# Design review: a minibinder for 5-formyltetrahydrofolate cyclo-ligase

The target was 5-formyltetrahydrofolate cyclo-ligase, an enzyme of folate metabolism, from Bacillota.

Target sequence, possibly a single domain: MQITDIRIYKTTLRNKYKQMRRDMPPSVKVQHDDSIRRRVQSLYQYKNAKTLLTFVSTDIEVDTRILIADALKNGKRVAVPRCIDGTREMEFYLIKSLDDLAPRTFGVLEPDPERSELLTDFSDSICIVPGLAFDFAGYRLGYGKGYYDRFLSRYPQTKVGIVYSSCMTQRLQHGRYDVAVDLLVTERYLRKVNSPSRFSQRR

Starting sequence of the 70-residue minibinder: MDPYEDLIIEFLEIYAKNPNSKRAKLYLILFILFVEEYLYMKKNGKSGRIFREAYLEFKEVVKEYKEEVK

One side of the site was a helical stretch of the target from Arg7 to Arg22, largely basic but including Ile8 and Thr11, which faced binder helix 2. The other included the target loops bearing Glu61, Phe106, Tyr143 and Lys145, which mainly faced binder helix 3 and the loop before it.

All structures and effects on binding were computational judgments of a predicted interface, not measurements. Each variant was made from the best design up to that point, called the parent sequence, and compared with it.

## Helix 2 and the patch around target Ile8

After the edit of binder Ile29 to Tyr, predicted affinity was level with the parent sequence. Tyrosine lay against target Ile8 as isoleucine had, and added a hydrogen bond to target Thr12. An exposed hydrogen bond competes with water, which may explain why it brought no benefit. The edit was not kept.

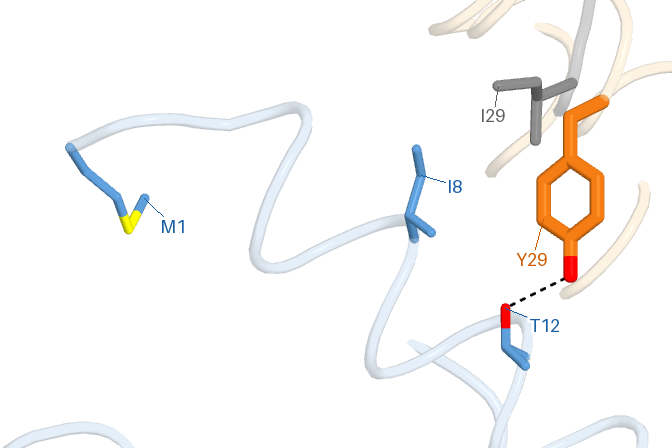
Binder Ile29 to Tyr near target Ile8 and Thr12, with the old side chain gray, the new one orange and target residues blue. Only one of the repeated predictions is pictured each time, with dashes for its possible hydrogen bonds; the text follows the consensus of the predictions, so the two can differ.

Relative to the parent sequence, binder Leu30 to Met seemed to leave modelled complex formation unaffected. Both side chains rested on target Arg7 and Ile8, suggesting that either aliphatic shape could cover this patch. A hydrogen bond also appeared between binder Glu57 and target Thr11, but leucine stayed.

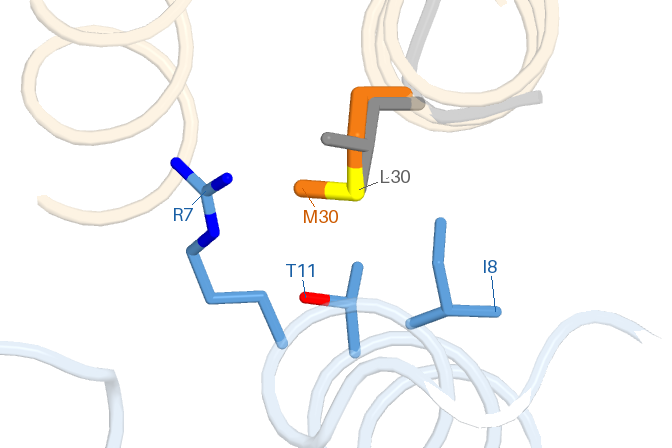
Binder Leu30 to Met beside target Arg7, Ile8 and Thr11.

## The start of helix 3 and target Glu61

Binder Arg49 to Asn, together with Tyr55 to Val, was expected to leave binding as it was. Asparagine preserved contact with target Tyr143 and the Val56 backbone, replaced the salt bridge to target Glu61 with a hydrogen bond, and bonded through its own backbone to target Thr58. Valine still met target Phe106. The new polar contacts may have compensated for the missing charge. Neither edit was carried forward.

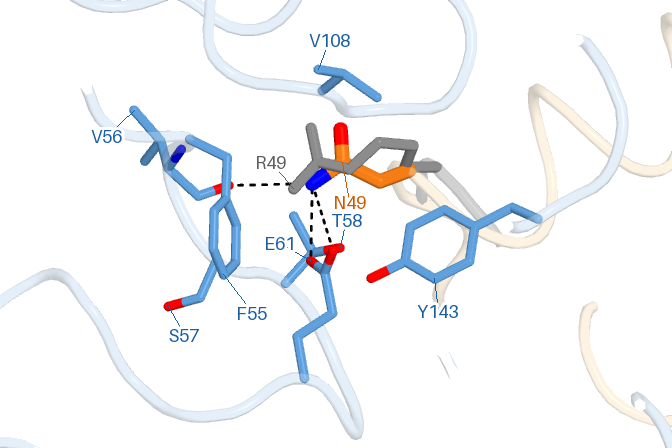
Binder Arg49 to Asn among target Val56, Thr58, Glu61 and Tyr143.

With binder Ile50 changed to Tyr, computed affinity matched the parent sequence. The ring retained isoleucine's contacts with target Lys18, Ile60 and Tyr143, reached Leu132 and hydrogen-bonded to Glu61. The pocket apparently had room for a larger residue without rewarding it, and isoleucine remained.

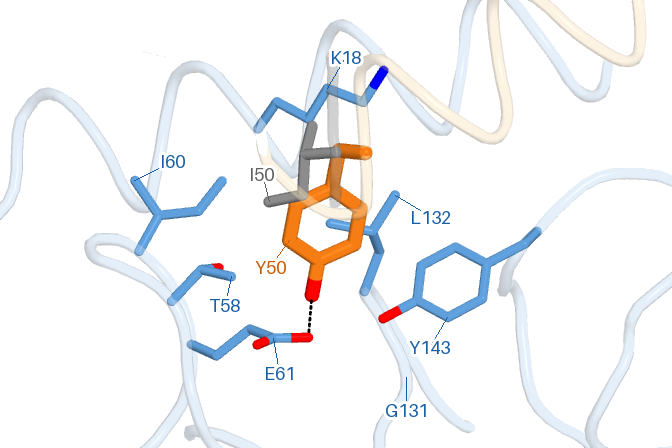
Binder Ile50 to Tyr among target Lys18, Ile60, Glu61, Leu132 and Tyr143.

## The surroundings of target Asp5 and Glu110

Compared with the parent sequence, binder Leu26 to Ser was predicted to favor complex formation. Leucine had leaned on target Ile8, whereas serine only grazed Ile8 and Asp5. A small polar residue may suit this partly charged rim, although the contacts alone did not explain the gain. Ser26 entered the parent sequence.

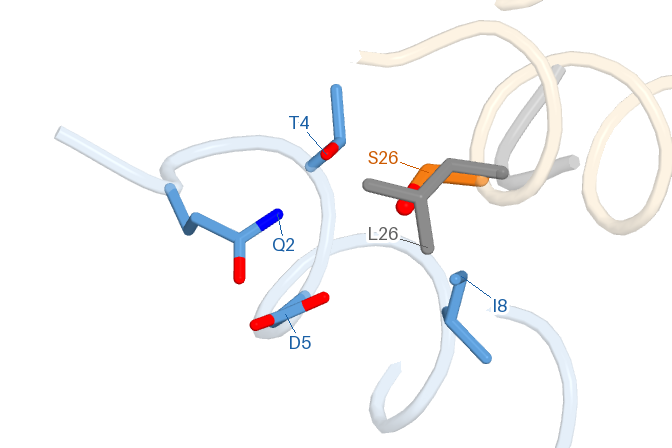
Binder Leu26 to Ser near target Thr4, Asp5 and Ile8.

Binder Arg49 to Glu was expected to weaken binding. Contact with target Tyr143 survived, but the salt bridge to target Glu61 and the hydrogen bond to the Val56 backbone disappeared, and the new carboxylate sat near target Glu110. Since neutral asparagine had been tolerated, placing a negative charge in an acidic pocket was a likelier cause than losing arginine itself. The edit was dropped.

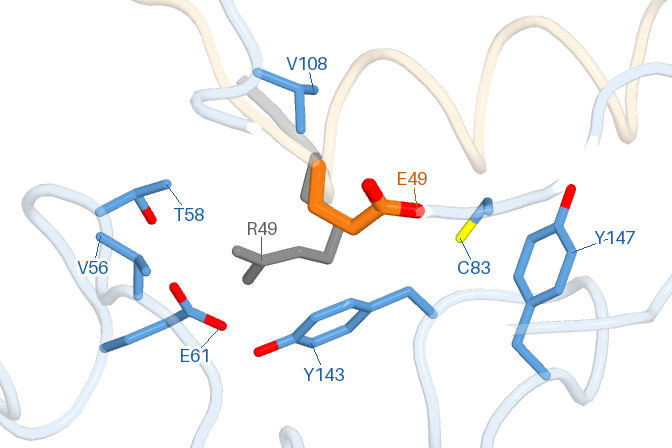
Binder Arg49 to Glu among target Val56, Glu61, Val108 and Tyr143.

## The target's Phe106 and Lys145 loops

After Tyr4 to Ala and Tyr65 to Phe, the binder showed a predicted gain in affinity over the parent sequence. Alanine still touched target Phe106, which now also met binder Pro3, and binder Arg49 gained contact with target Phe55 and Val108. Position 65 had no consistent target contact before or after. Removing the ring at position 4 may have let helix 1 settle differently, but neither edit was tested alone. Both were carried forward.

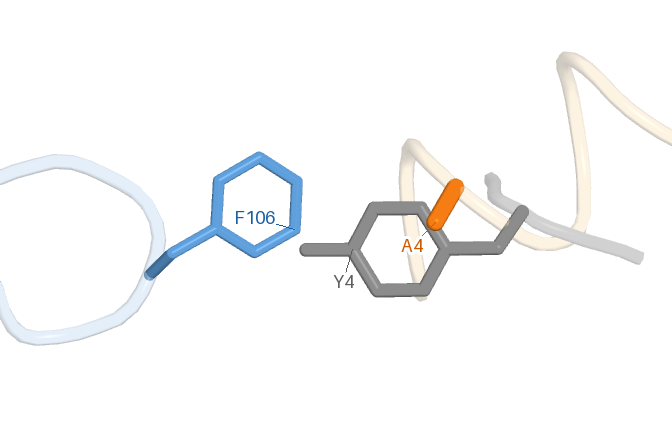
Binder Tyr4 to Ala beside target Phe106.

Against the parent sequence, binder Leu56 to Gln appeared to make no difference to predicted complex formation. Leucine's packing against target Lys145 gave way to a hydrogen bond with target Tyr147, plausibly an even trade of nonpolar for polar contact. Leucine was retained.

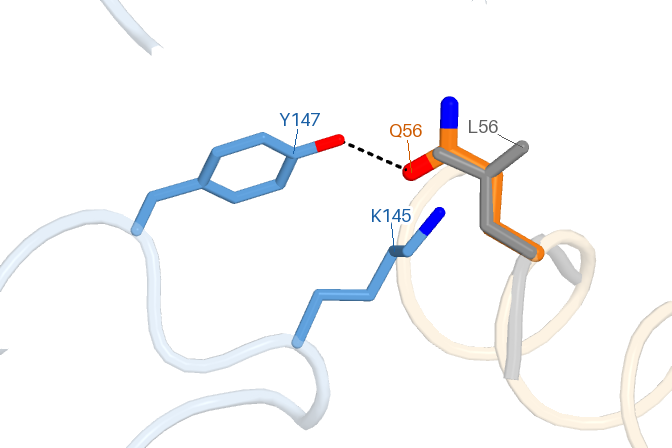
Binder Leu56 to Gln near target Lys145 and Tyr147.

Binder Phe51 to Tyr with Glu60 to Asp was expected to improve binding. Either ring at position 51 lay against target Phe106. Glutamate had only brushed target Lys145, while aspartate formed salt bridges with target Arg88 and Lys145. The shorter side chain may have held its charge in a better place between these basic residues, though a contribution from the tyrosine could not be excluded. Both edits joined the parent sequence.

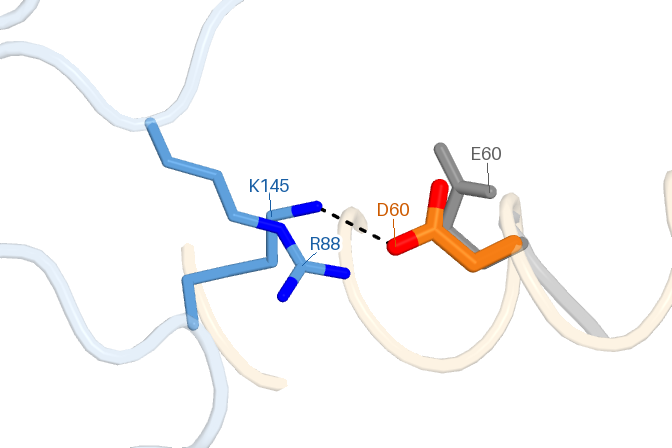
Binder Glu60 to Asp with target Arg88 and Lys145.

## The target's helical face and the loops across the site

After Leu30 to Phe and Leu33 to Asn, the binder showed a large loss in predicted affinity relative to the parent sequence. Phenylalanine still covered target Arg7 and Ile8, and asparagine stayed on target Thr11 while adding a hydrogen bond to Asn15. Farther away, binder Lys46 lost its salt bridge to target Asp59, and binder Arg49 and Glu57 lost contact with target Val108 and Gly144, respectively. A rigid ring, a polar group in a nonpolar seam, or both may have shifted the binder. The pair was discarded.

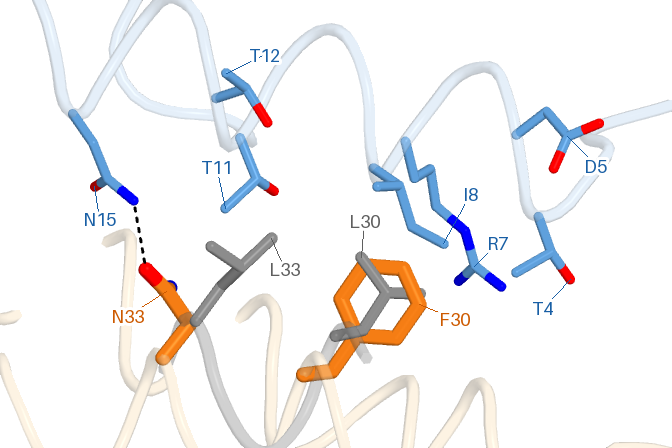
Binder Leu30 to Phe and Leu33 to Asn along target Arg7, Ile8, Thr11 and Asn15.

Relative to the parent sequence, binder Tyr40 to Trp left computed complex formation essentially unchanged. Each ring lay against target Arg22. Aromatic faces pair well with arginine, and tyrosine probably already supplied as much surface as was useful. It stayed in place.

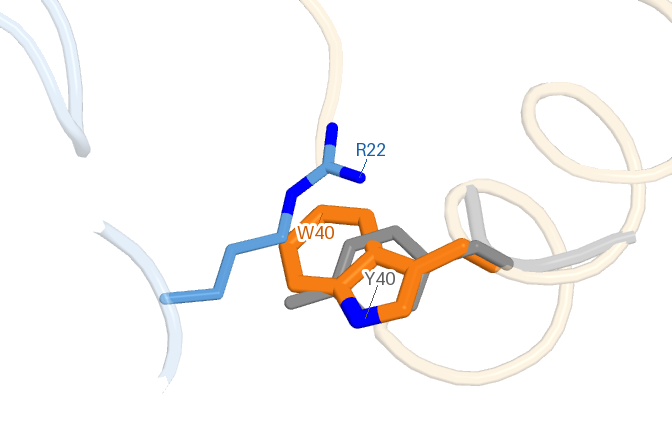
Binder Tyr40 to Trp beside target Arg22.

Binder Arg52 to Leu was expected to have little effect on binding. Leucine preserved the packing against target Phe106 and Val108, giving up both a salt bridge to target Glu110 and a close approach to the like-charged target Arg104. That attraction and repulsion may have roughly cancelled. The edit was not adopted.

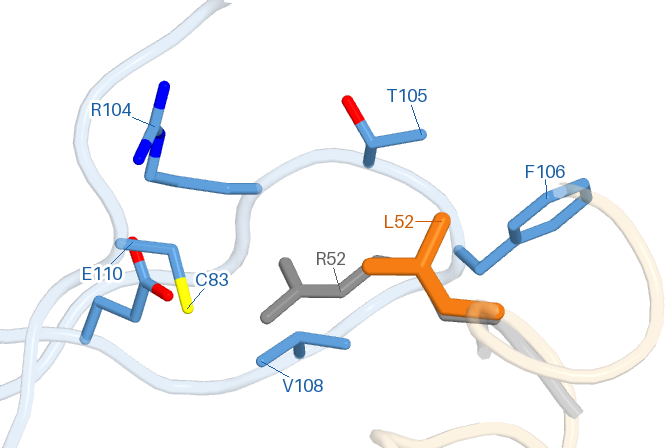
Binder Arg52 to Leu among target Arg104, Phe106, Val108 and Glu110.

Following binder Glu37 to Leu and Asp60 to Gln, predicted affinity fell far below that of the parent sequence. Glu37 had formed salt bridges with target Lys18 and Arg22, which leucine scarcely reached. Gln60 lost the bridges to target Arg88 and Lys145 and only skimmed target Arg7. Leaving both basic patches without these acidic partners probably caused the loss, although each edit's share was unknown. Both acids were retained.

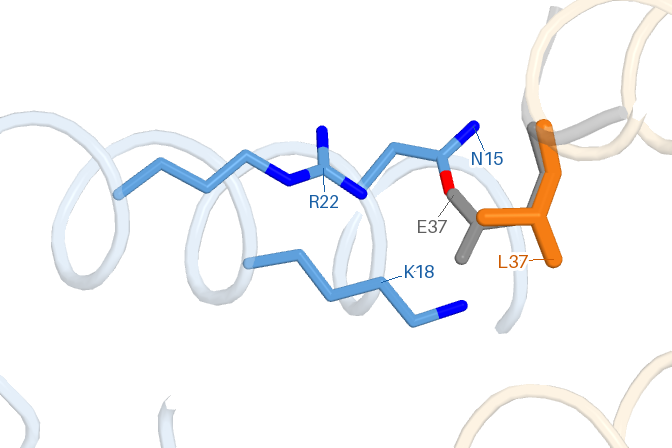
Binder Glu37 to Leu near target Asn15, Lys18 and Arg22.

Compared with the parent sequence, binder Pro3 to Ala seemed neutral for modelled complex formation. Alanine lost proline's contact with target Phe106, and binder Ser47 lost its hydrogen bond to that residue's backbone, while binder Ser26 picked up target Thr4. The tip of helix 1 therefore appeared to contribute little. Proline remained.

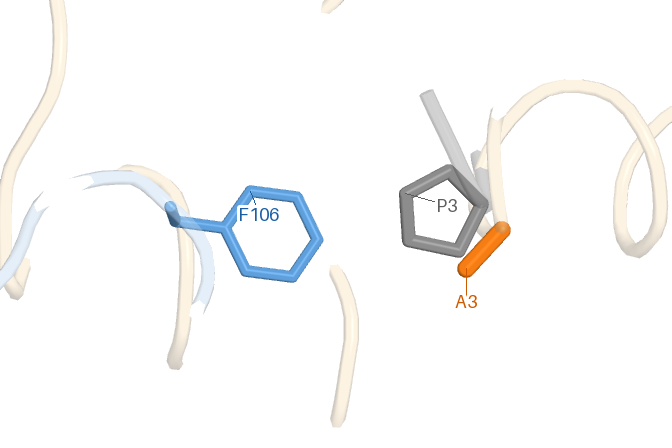
Binder Pro3 to Ala beside target Phe106.

Binder Tyr40 to Gln combined with Ala54 to Leu was expected to weaken binding. Glutamine still lay against target Arg22, and leucine, like alanine, made only glancing contact with target Lys18. However, the salt bridges from binder Glu37 to target Lys18 and from binder Lys46 to target Asp59 were lost. Added bulk near Lys18 or the missing aromatic face could have been responsible. Neither edit was kept.

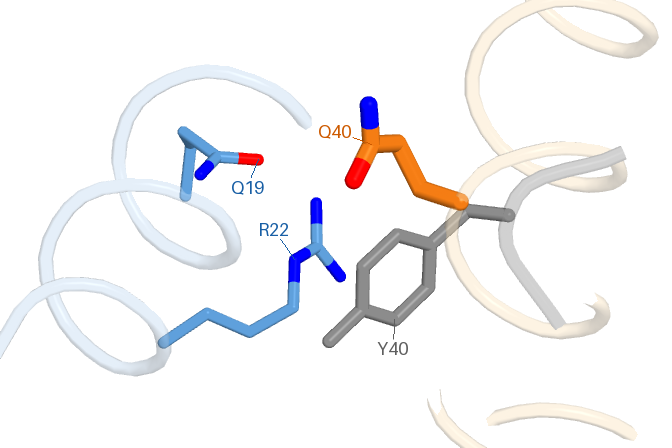
Binder Tyr40 to Gln near target Gln19 and Arg22.

## Packing around target Tyr143, Ile8 and Val108

After Ile50 to Tyr and Glu53 to Val, the binder had lower predicted affinity than the parent sequence. Tyrosine again reached target Leu132. Valine stayed against target Tyr143 and Lys145 but lacked glutamate's hydrogen bond to the Lys145 backbone and its contact with target Tyr147. Binder Glu57 also lost its salt bridge to target Arg14. Because Tyr50 alone had been neutral, valine was the likelier cause, though that comparison used an earlier parent sequence. The pair was set aside.

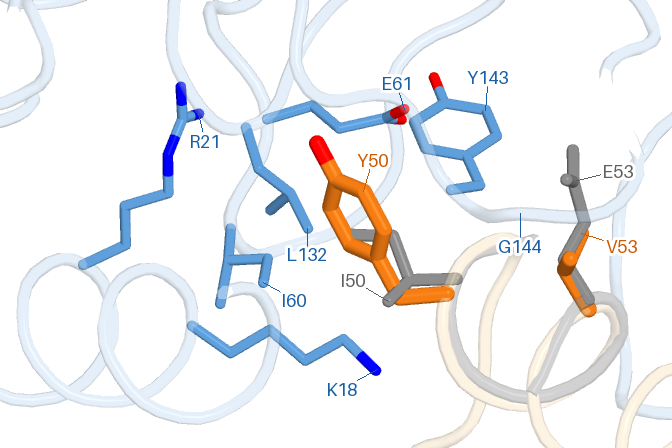
Binder Ile50 to Tyr and Glu53 to Val among target Lys18, Glu61, Leu132, Tyr143 and Gly144.

Relative to the parent sequence, binder Ile29 to Gln with Arg52 to Met seemed to leave predicted complex formation unaffected. Glutamine maintained the contact with target Ile8. Methionine, like leucine before it, rested on target Phe106 and Val108 without arginine's charge interactions, again suggesting that packing sufficed there. Neither edit was carried forward.

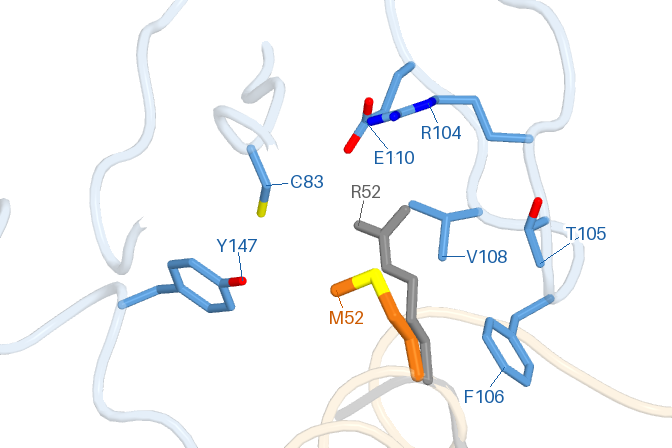
Binder Arg52 to Met among target Arg104, Phe106, Val108 and Glu110.

## The interface as a whole

The best design carried Tyr4 to Ala, Leu26 to Ser, Phe51 to Tyr, Glu60 to Asp and Tyr65 to Phe. It was predicted to bind far better than the starting sequence, and its interface was modelled with confidence.

Its sequence: MDPAEDLIIEFLEIYAKNPNSKRAKSYLILFILFVEEYLYMKKNGKSGRIYREAYLEFKDVVKEFKEEVK

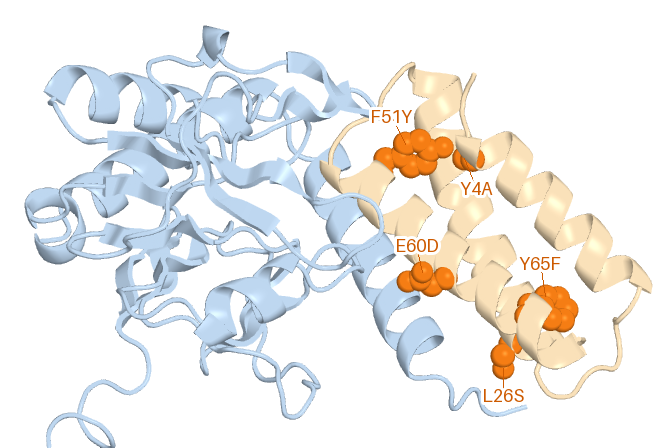
The whole final complex, with the target pale blue, the binder pale orange and side chains that differ from the start as orange spheres.

The predictions favored acidic binder residues facing the target's basic patches: Glu37 against Lys18 and Arg22, and Asp60 against Arg88 and Lys145. They also favored binder Glu53 over valine beside the target's Lys145 backbone. All of these preferences rested on paired edits. Binder position 49 accepted arginine or asparagine, each able to bond to target Glu61 and the Val56 backbone.

For packing, the predictions supported leucine or methionine at binder position 30 and leucine at 33, over target Ile8 and Thr11. They also supported an aromatic ring at 40 against target Arg22, isoleucine or tyrosine at 50 by target Tyr143, and a ring at 51 on target Phe106. Small residues suited the binder's edges, with serine at 26 and, alongside Phe65, alanine at 4. Binder positions 3, 29, 52 and 56 tolerated the replacements tried.

The binder changes to avoid, by these predictions, were an acid at 49, removal of both acids at 37 and 60, phenylalanine at 30 with asparagine at 33, and glutamine at 40 with leucine at 54. Overall, the predictions favored well-placed complementary charge and modest packing over larger side chains or extra hydrogen bonds.